The target was an XRE family transcriptional regulator.

Target sequence: MSEPEQLSLGAVIRDARKERGWSQTALGEKSGVSRPTIARVESDSDVTTATLAKIAEALGLTLELKGRG

Starting antibody Fv, with heavy (HC) and light (LC) chains each numbered sequentially: VH: EVQLVQSGAEVKKPGSSVKVSCKASGGSFRNSIFSWVRQAPGQGLEWMGGILVLFSLRNYAQKFQGRVTITADESTSTAYMELSSLRSEDTAVYYCARRDVSKNKGKRYSVSWGQGTLVTVSS VL: NFMLTQPHSVSESPGKTVTISCTRSSGSIGDLLIYWYQQRPGSAPTTVIYRDDKRPSGVPDRFSGSIDSSSNSASLTISGLKTEDEADYYCQSAGYYLSKKVFGGGTKLTVL

Here is the predicted structure of the unmutated complex.
């Protein structure tokens, strides 16, 4: 797998998912969001802060969002 | 060229907390992953957790979940690790380690280490 | 979860070659990125190999890393051993970003 040219949140999420051996569908089930939403997050498409928090929590990651809450 | 300077040695009582700092110079602080690793006397290296500064995204080792907090302050280019509810078995040298994950692939994967901070937990 | 297992100690004479193994207990070693660190007594670790087989600037080319899928292990090879190579050596798994890190137990290299 080629390493990404640029640091992105989607790449970090994909890496964390793959470390666990989870498919996008499995992450969707564990986080309570749809597989297409997982795919959008991993491709760095815009999603809500609430969606990101659900995904991070399912991955055992703590996300602290800066700026307006 | 990247240097990490940690705070000085500490002596703590059981049940208290310690917060160790790691000041970075050189490179991009935001595009860094800071890891905290400890080494008990005569023992090997043990990963405690890390932070990806740009997104304030943290991952903690399960053993330390609930006792460790890792933070970063961009204004001072300083990473922190706080360990609570200290026990005698927490006596160790605590290291910070930094990986630059900027666009430069070569630099992105090399790891720099701080000098270490001895924390002694005794009654 | 998995462990990385290293021999506790290895020894060899100056000028010779030593290989330190790092074996993954479950899952494939090929799914990891392996780093190697050198730690001299009383000092912080330093990186000698990153991402399986790459050397940071300033690390002599007599240090090399490799992966062997058949034994499910990574190896650090040090040729032309010098007395200054006497140290503890640790392997570590890493992902590209904030993946869980696992350290091997460490290997004490003695240069006799």
């Amino acid at each position: 797998m080629s390493e990404p040219e640029q640091l992105s949140l989607g790449a970090v999420i994909r890496d964390a998912r793959k470390e666990r051996g989870w498919s996008q569908t499995a992450l969707g089930e564990k986080s309570g969001v749809s597989r297409p939403t997982i795919a959008r997050v991993e491709s760095d498409s815009d999603v809500t802060t609430a969606t990101l928090a659900k995904i991070a929590e399912a991955l055992g990651l703590t996300l602290e969002l800066k700026g307006r809450g | 060229e990247v240097q990490l300077v940690q705070s000085g040695a500490e002596v703590k009582k059981p049940g208290s907390s310690v917060k160790v700092s790691c000041k970075a110079s050189g490179g991009s602080f935001r595009n860094s992953i800071f890891s905290w690793v400890r080494q008990a006397p005569g023992q090997g290296l043990e990963w405690m957790g890390g932070i990806l500064v740009l997104f304030s995204l943290r991952n903690y080792a399960q053993k330390f979940q609930g006792r460790v907090t890792i933070t970063a302050d961009e204004s001072t280019s300083t990473a922190y690790m706080e360990l609570s509810s200290l026990r005698s078995e927490d006596t160790a040298v605590y290291y910070c380690a930094r990986r630059d994950v900027s666009k430069n692939k070569g630099k992105r994967y090399s790891v720099s280490w701080g000098q270490g901070t001895l924390v002694t937990v005794s009654s | 979860n998995f462990m990385l297992t290293q021999p506790h100690s290895v020894s060899e004479s100056p000028g010779k070659t030593v290989t330190i193994s790092c074996t993954r207990s479950s899952g494939s070693i090929g799914d990891l990125l392996i780093y190697w660190y050198q730690q001299r007594p009383g000092s912080a670790p330093t990186t000698v190999i990153y991402r399986d087989d790459k050397r940071p600037s300033g690390v002599p080319d007599r240090f090399s890393g490799s992966i062997d899928s058949s034994s499910n292990s990574a190896s650090l090879t040090i040729s032309g051993l010098k007395t200054e190579d006497e140290a503890d050596y640790y392997c570590q798994s890493a992902g590209y970003y904030l993946s869980k890190k696992v350290f091997g137990g460490g290997t004490k290299l003695t240069v006799l």

Every structure and binding outcome described here was computed, not measured.

## Variant 1: HC 55 and 58, LC 51

HC Phe55Leu, HC Arg58Met and LC Arg51Gly left predicted affinity about unchanged, so the starting sequence remained the working design. HC Phe55 had covered target Leu7, Ser8 and Leu9, whereas leucine reached only Leu9. HC Met58 kept the backbone hydrogen bond to target Thr62 and leaned against that residue, but the arginines' salt bridges to target Glu64 and Glu3 disappeared. The contacts did not explain why these losses cost so little.

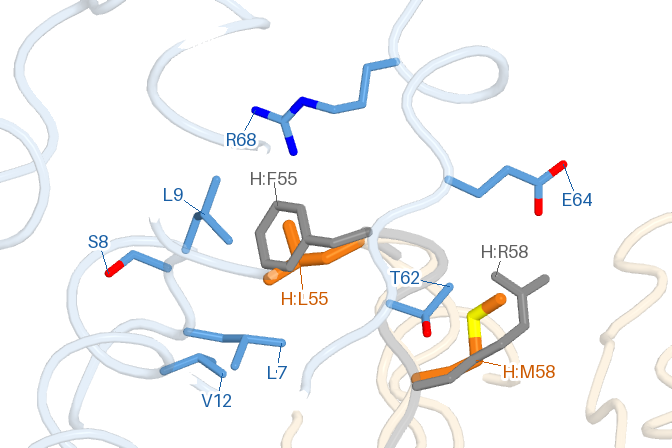
HC Phe55Leu and Arg58Met near target Leu7, Leu9, Thr62 and Glu64, with old side chains gray, new ones orange and target residues blue. In every panel, a dashed line is a polar contact in that particular model; the discussion ignores those that don't recur across predictions.

## Variant 2: HC 52, LC 97

HC Leu52Trp with LC Tyr97Leu was predicted to impair binding. Both original residues had touched target Leu7 and Val12, and the tyrosine also reached Pro4, Ala11 and Asp15. The variant could not be placed reliably, so crowding by tryptophan and loss of the tyrosine's broad face were only possible explanations.

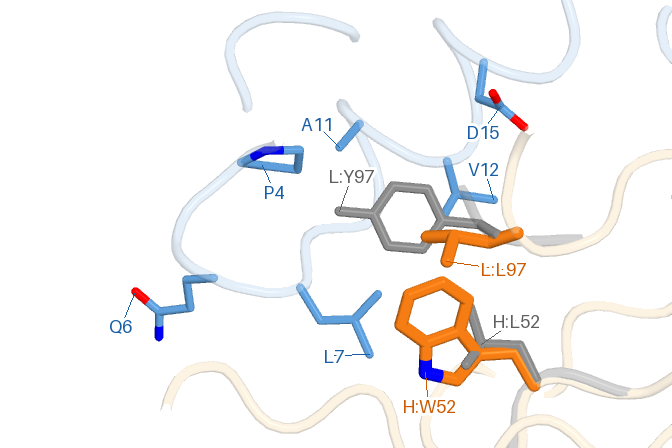
LC Tyr97Leu and HC Leu52Trp, overlaid on the earlier pose beside target Pro4, Leu7, Val12 and Asp15.

## Variant 3: HC 54, LC 96

With HC Leu54Ile and LC Tyr96Arg, predicted affinity rose, and both edits entered the working design. Isoleucine preserved the contact with target Leu7. LC Tyr96 had rested against target Glu3, while arginine only grazed Asp15. A positive charge may have suited this acidic neighborhood, though neither edit was tested alone.

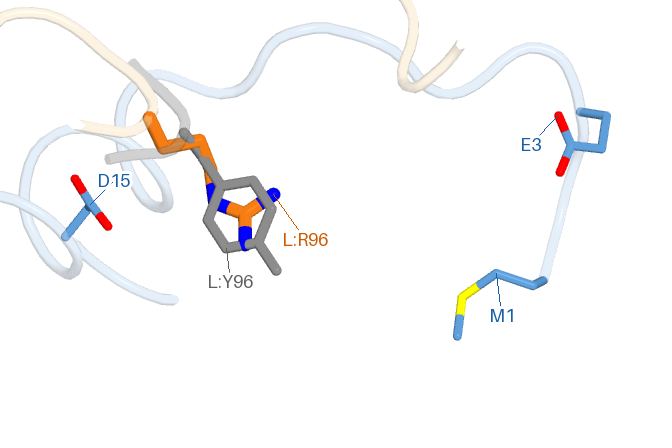
LC Tyr96Arg with target Met1, Glu3 and Asp15.

## Variant 4: HC 32 and 58

HC Ser32Asn and HC Arg58Ala were strongly favored by the calculation and were carried forward. HC 32 made no lasting contact before or after. HC Ala58, in CDR-H2, gave up the salt bridge to target Glu64 but retained the backbone hydrogen bond to Thr62.

Meanwhile HC Tyr60 gained a hydrogen bond to target Glu64, HC Phe55 reached target Val12, and LC Leu98 replaced HC Leu57 against target Leu61. Removing the long side chain plausibly let its neighbors settle better, although HC Asn32 may also have contributed.

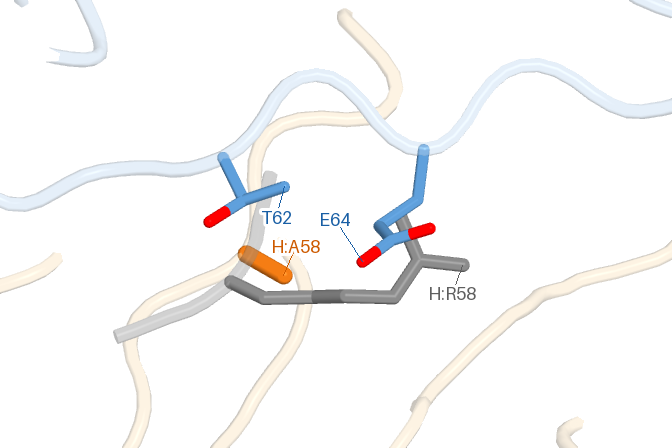
HC Arg58Ala beside target Thr62 and Glu64.

## Variant 5: HC 52 and 102

The predicted effect of HC Leu52Asp with HC Ser102Thr was strongly negative. HC Leu52 had lain against target Leu7 and Val12, while HC Ser102 only brushed target Glu5. No dependable arrangement emerged for the variant. The likelier cause was the aspartate, since a carboxylate is costly to bury against hydrophobic side chains.

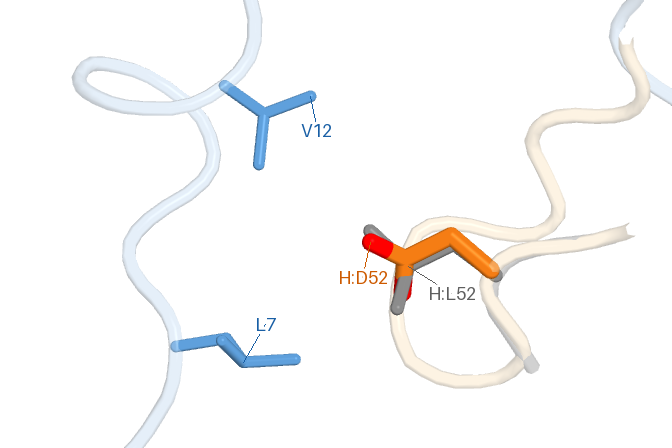
HC Leu52Asp, superimposed on the earlier pose next to target Leu7 and Val12.

## Variant 6: HC 34, LC 100

HC Phe34Ile and LC Lys100Arg were expected to hurt binding. Neither position had a persistent target contact in the working design. LC Arg100 made a backbone hydrogen bond to target Glu19, but LC Ser99 lost its own bond to that residue. HC Ile34 stayed off the target, so any effect there was presumably indirect, perhaps through loop support.

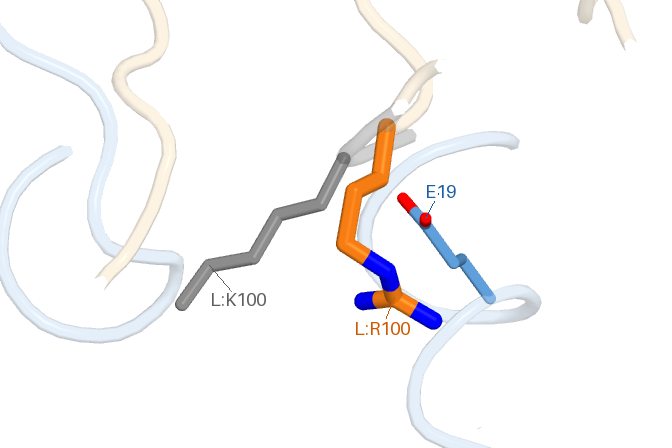
LC Lys100Arg beside target Glu19.

## Variant 7: HC 31 and 51, LC 101

HC Asn31Asp, HC Ile51Leu and LC Lys101Glu were together predicted to improve binding, and all three joined the working design. In CDR-H1, residue 31 went from a glancing touch to firmer contact with target Leu7. HC 51 still only skimmed target Glu64, and LC 101 remained out of contact. The closer approach to Leu7 may have helped, but the credit could not be divided.

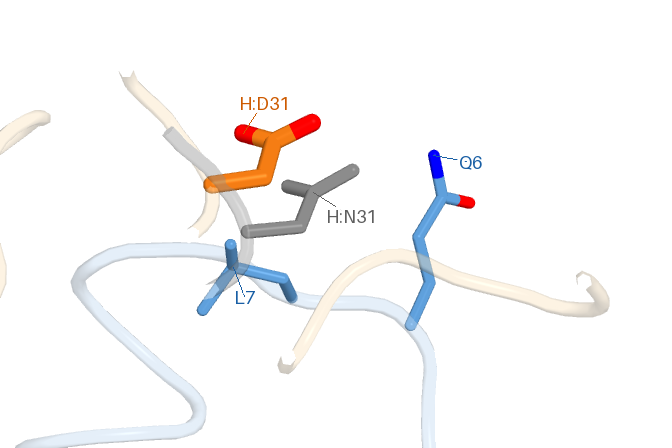
HC Asn31Asp with target Gln6 and Leu7.

## Variant 8: HC 52 and 58, LC 97

Combining HC Leu52Trp, HC Ala58Leu and LC Tyr97Met made predicted affinity fall sharply. HC Leu52 had by now only marginal contact with target Leu7 and Val12, whereas LC Tyr97 spanned target Leu7, Ala11, Val12 and Asp15 and hydrogen-bonded to the Glu5 backbone. The variant's placement was too uncertain to read new contacts. Losing that ring, or adding bulk at either HC position, could have been responsible.

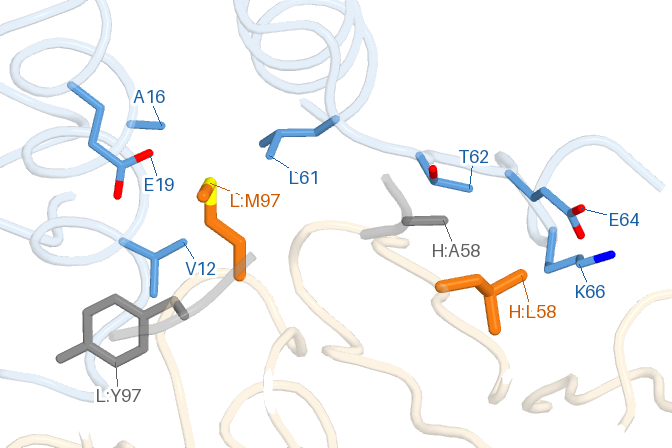
LC Tyr97Met and HC Ala58Leu with target Val12, Glu19, Leu61, Thr62 and Glu64.

## Variant 9: HC 58 and 103

HC Ala58Met with HC Lys103Gly was strongly disfavored by the calculation. Methionine kept the backbone bond and added contact with target Thr62, and HC Leu57 regained target Leu61, but HC Tyr60 lost both target Thr62 and Glu64. This partly reversed variant 4, supporting the idea that a long side chain at HC 58 displaced the tyrosine. The glycine may also have mattered, since it traded contact with target Gln6 for a faint touch on Pro4.

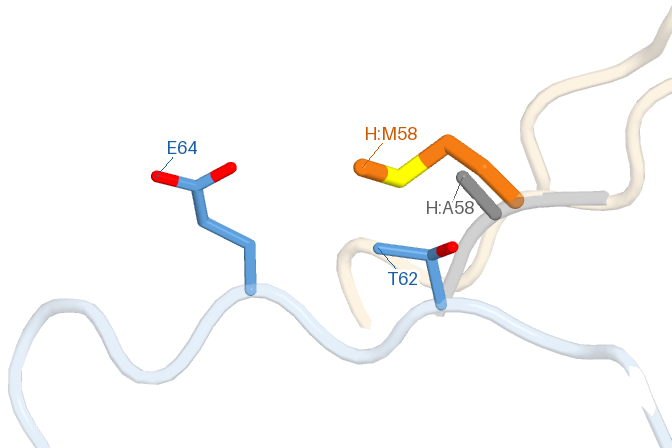
HC Ala58Met beside target Thr62 and Glu64.

## Variant 10: HC 31, LC 34 and 96

For HC Asp31Asn, LC Ile34Met and LC Arg96Tyr, the predicted effect was negative. HC Asn31 let go of target Leu7, and LC 34 stayed clear of the target. Where LC Arg96 had met target Pro4, tyrosine spread from Met1 to Pro4 and bonded to the Glu3 backbone, while HC Arg108 gained a salt bridge to Glu3. These additions did not carry the variant, perhaps because holding a flexible chain end brings little net benefit.

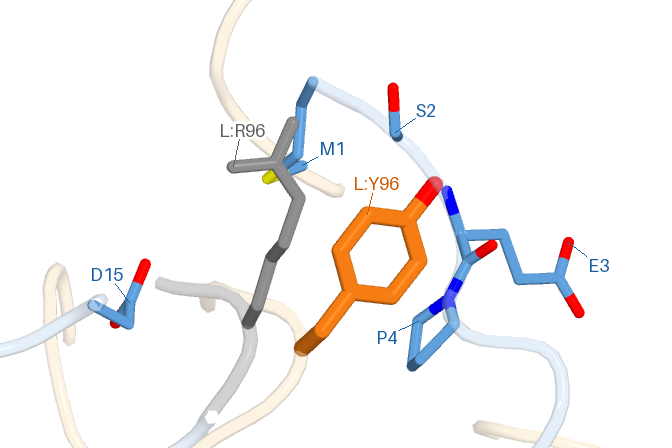
LC Arg96Tyr with target Met1 through Pro4, and Asp15.

## Variant 11: HC 55, 57 and 101

HC Phe55Thr, HC Leu57Trp and HC Val101Leu were predicted to impair binding severely. The phenylalanine had covered target Leu7, Ser8, Leu9 and Val12, the leucine had met Leu63, and the valine had met Leu7. No trustworthy complex resulted. Threonine probably left hydrophobic surface uncovered, and the two larger replacements may not have fitted.

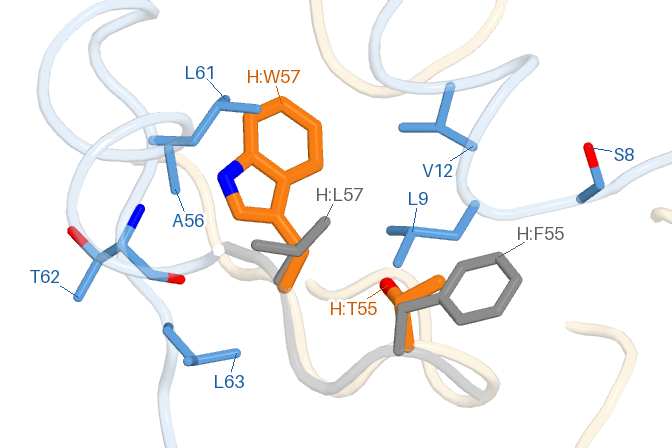
HC Phe55Thr and Leu57Trp, overlaid on the earlier pose near target Leu9, Val12, Leu61 and Leu63.

## Variant 12: HC 103, LC 99

After HC Lys103Tyr and LC Ser99Arg, predicted affinity fell steeply. Locally both looked reasonable: tyrosine kept target Gln6 and added Leu7, while arginine replaced a hydrogen bond to target Glu19 with a salt bridge and reached Ala16. However, HC Tyr60 lost target Thr62 and LC Tyr97 lost target Ala11. The larger residues may have shifted the fit, though the contacts hardly explained so large a drop.

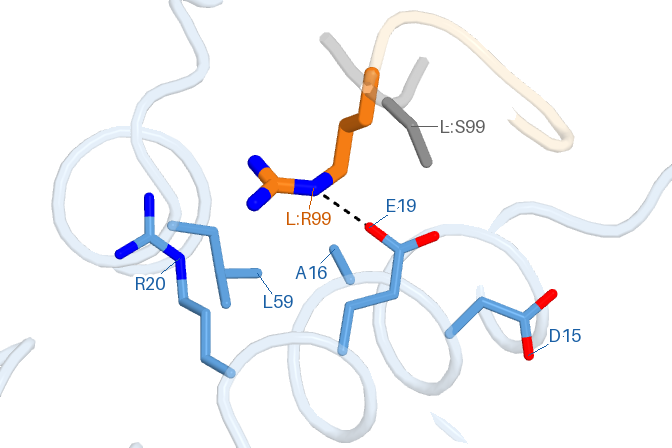
LC Ser99Arg with target Asp15, Ala16, Glu19 and Arg20.

## Variant 13: HC 109, LC 96

HC Tyr109His with LC Arg96Lys was disfavored by the calculation. Neither residue at HC 109 engaged the target steadily. LC Lys96 formed a salt bridge with target Asp15 in place of arginine's contact with Pro4. Again HC Tyr60 lost target Thr62 and LC Tyr97 lost target Ala11, suggesting that a new charge pair did not make up for disturbed packing.

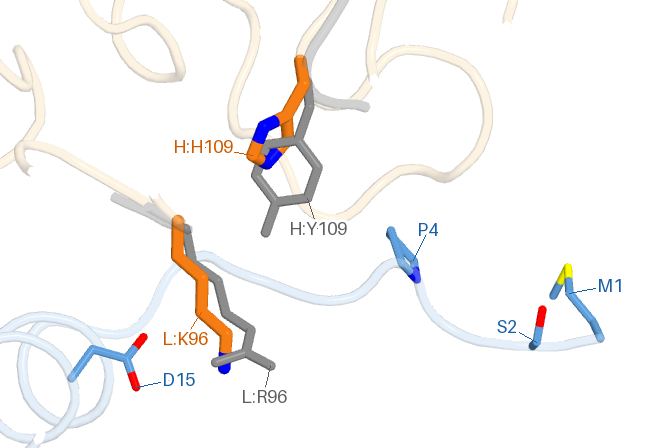
LC Arg96Lys and HC Tyr109His with target Met1, Ser2, Pro4 and Asp15.

## Variant 14: HC 52 and 109, LC 99

HC Leu52Val, HC Tyr109Ser and LC Ser99Glu were expected to hurt binding badly. LC Ser99 had hydrogen-bonded to target Glu19, so glutamate there would probably face repulsion from Glu19 and nearby Asp15. The two HC residues had made little or no target contact, but may have supported their loops. Without a reliable model of this complex, the cause stayed unresolved.

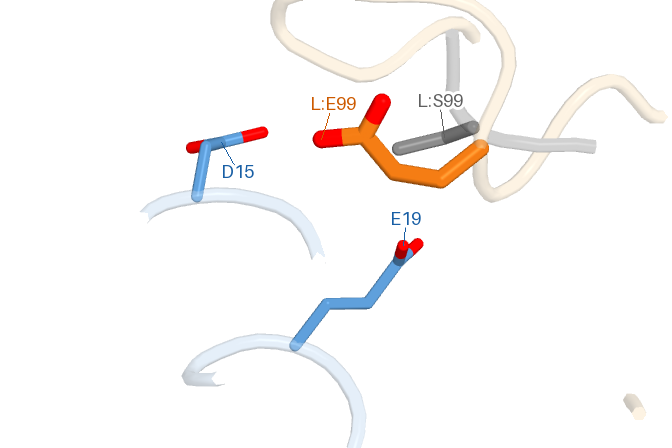
LC Ser99Glu, superimposed on the earlier pose beside target Asp15 and Glu19.

## Variant 15: HC 101, LC 97

HC Val101Trp and LC Tyr97Phe had a strongly negative predicted effect. Tryptophan kept target Leu7 and added Glu5, which also formed a salt bridge with LC Arg96. Phenylalanine retained target Leu7, Val12 and Asp15 but lost Ala11 and the hydrogen bond to the Glu5 backbone. The missing hydroxyl was a plausible cause, as was excess bulk in CDR-H3.

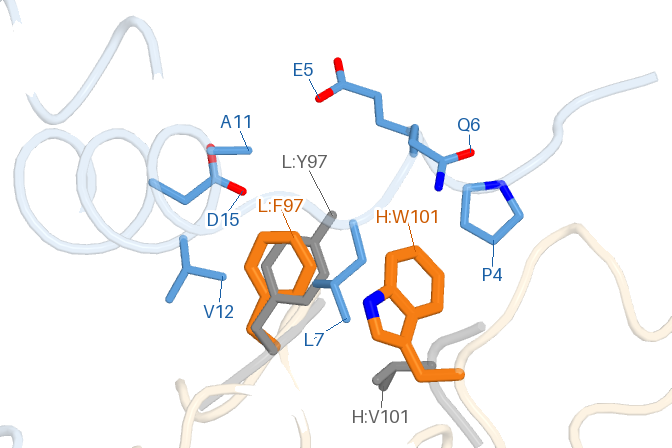
LC Tyr97Phe and HC Val101Trp with target Glu5, Leu7, Ala11, Val12 and Asp15.

## The final design and the target's preferences

The best design was variant 7, with predicted binding far better than at the start. It carried HC Asn31Asp, Ser32Asn, Ile51Leu, Leu54Ile and Arg58Ala, plus LC Tyr96Arg and Lys101Glu, and its interface was modelled with confidence.

Final sequences: VH: EVQLVQSGAEVKKPGSSVKVSCKASGGSFRDNIFSWVRQAPGQGLEWMGGLLVIFSLANYAQKFQGRVTITADESTSTAYMELSSLRSEDTAVYYCARRDVSKNKGKRYSVSWGQGTLVTVSS VL: NFMLTQPHSVSESPGKTVTISCTRSSGSIGDLLIYWYQQRPGSAPTTVIYRDDKRPSGVPDRFSGSIDSSSNSASLTISGLKTEDEADYYCQSAGRYLSKEVFGGGTKLTVL

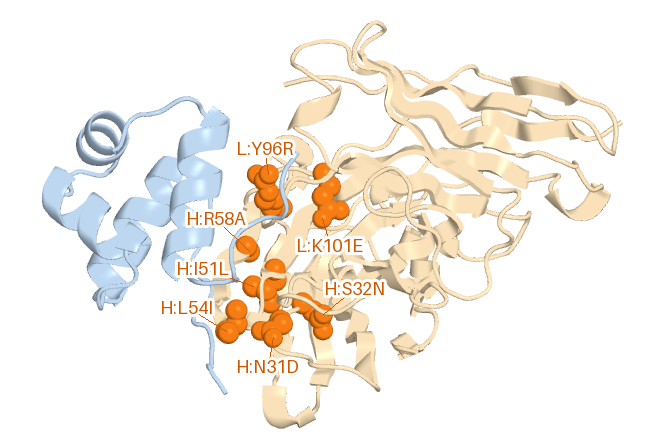
The whole final complex, with the target pale blue, the binder pale orange and side chains that differ from the start as orange spheres.

The predictions favored hydrophobic cover over target Leu7, Leu9 and Val12, with aromatic rings at HC Phe55 and LC Tyr97, the latter keeping its hydroxyl, and moderate aliphatic residues at HC Leu52 and Val101. HC Asp31 and Lys103 flanked this patch at target Leu7 and Gln6.

Along target Leu61 to Glu64, they favored backbone pairing through HC 56 and 58, with leucine at HC 57 and a small alanine at HC 58 that apparently left room for HC Tyr60. On the light chain, they preferred Arg96 near target Pro4 and the small, polar Ser99 facing target Glu19.

Because edits always came in groups, each preference remained an inference. The calculations generally disfavored variants that put charge or bulk at HC 52, lengthened HC Ala58, replaced LC Tyr97, or enlarged HC 101 or LC 99, and they did not reward new salt bridges that came at the expense of existing packing.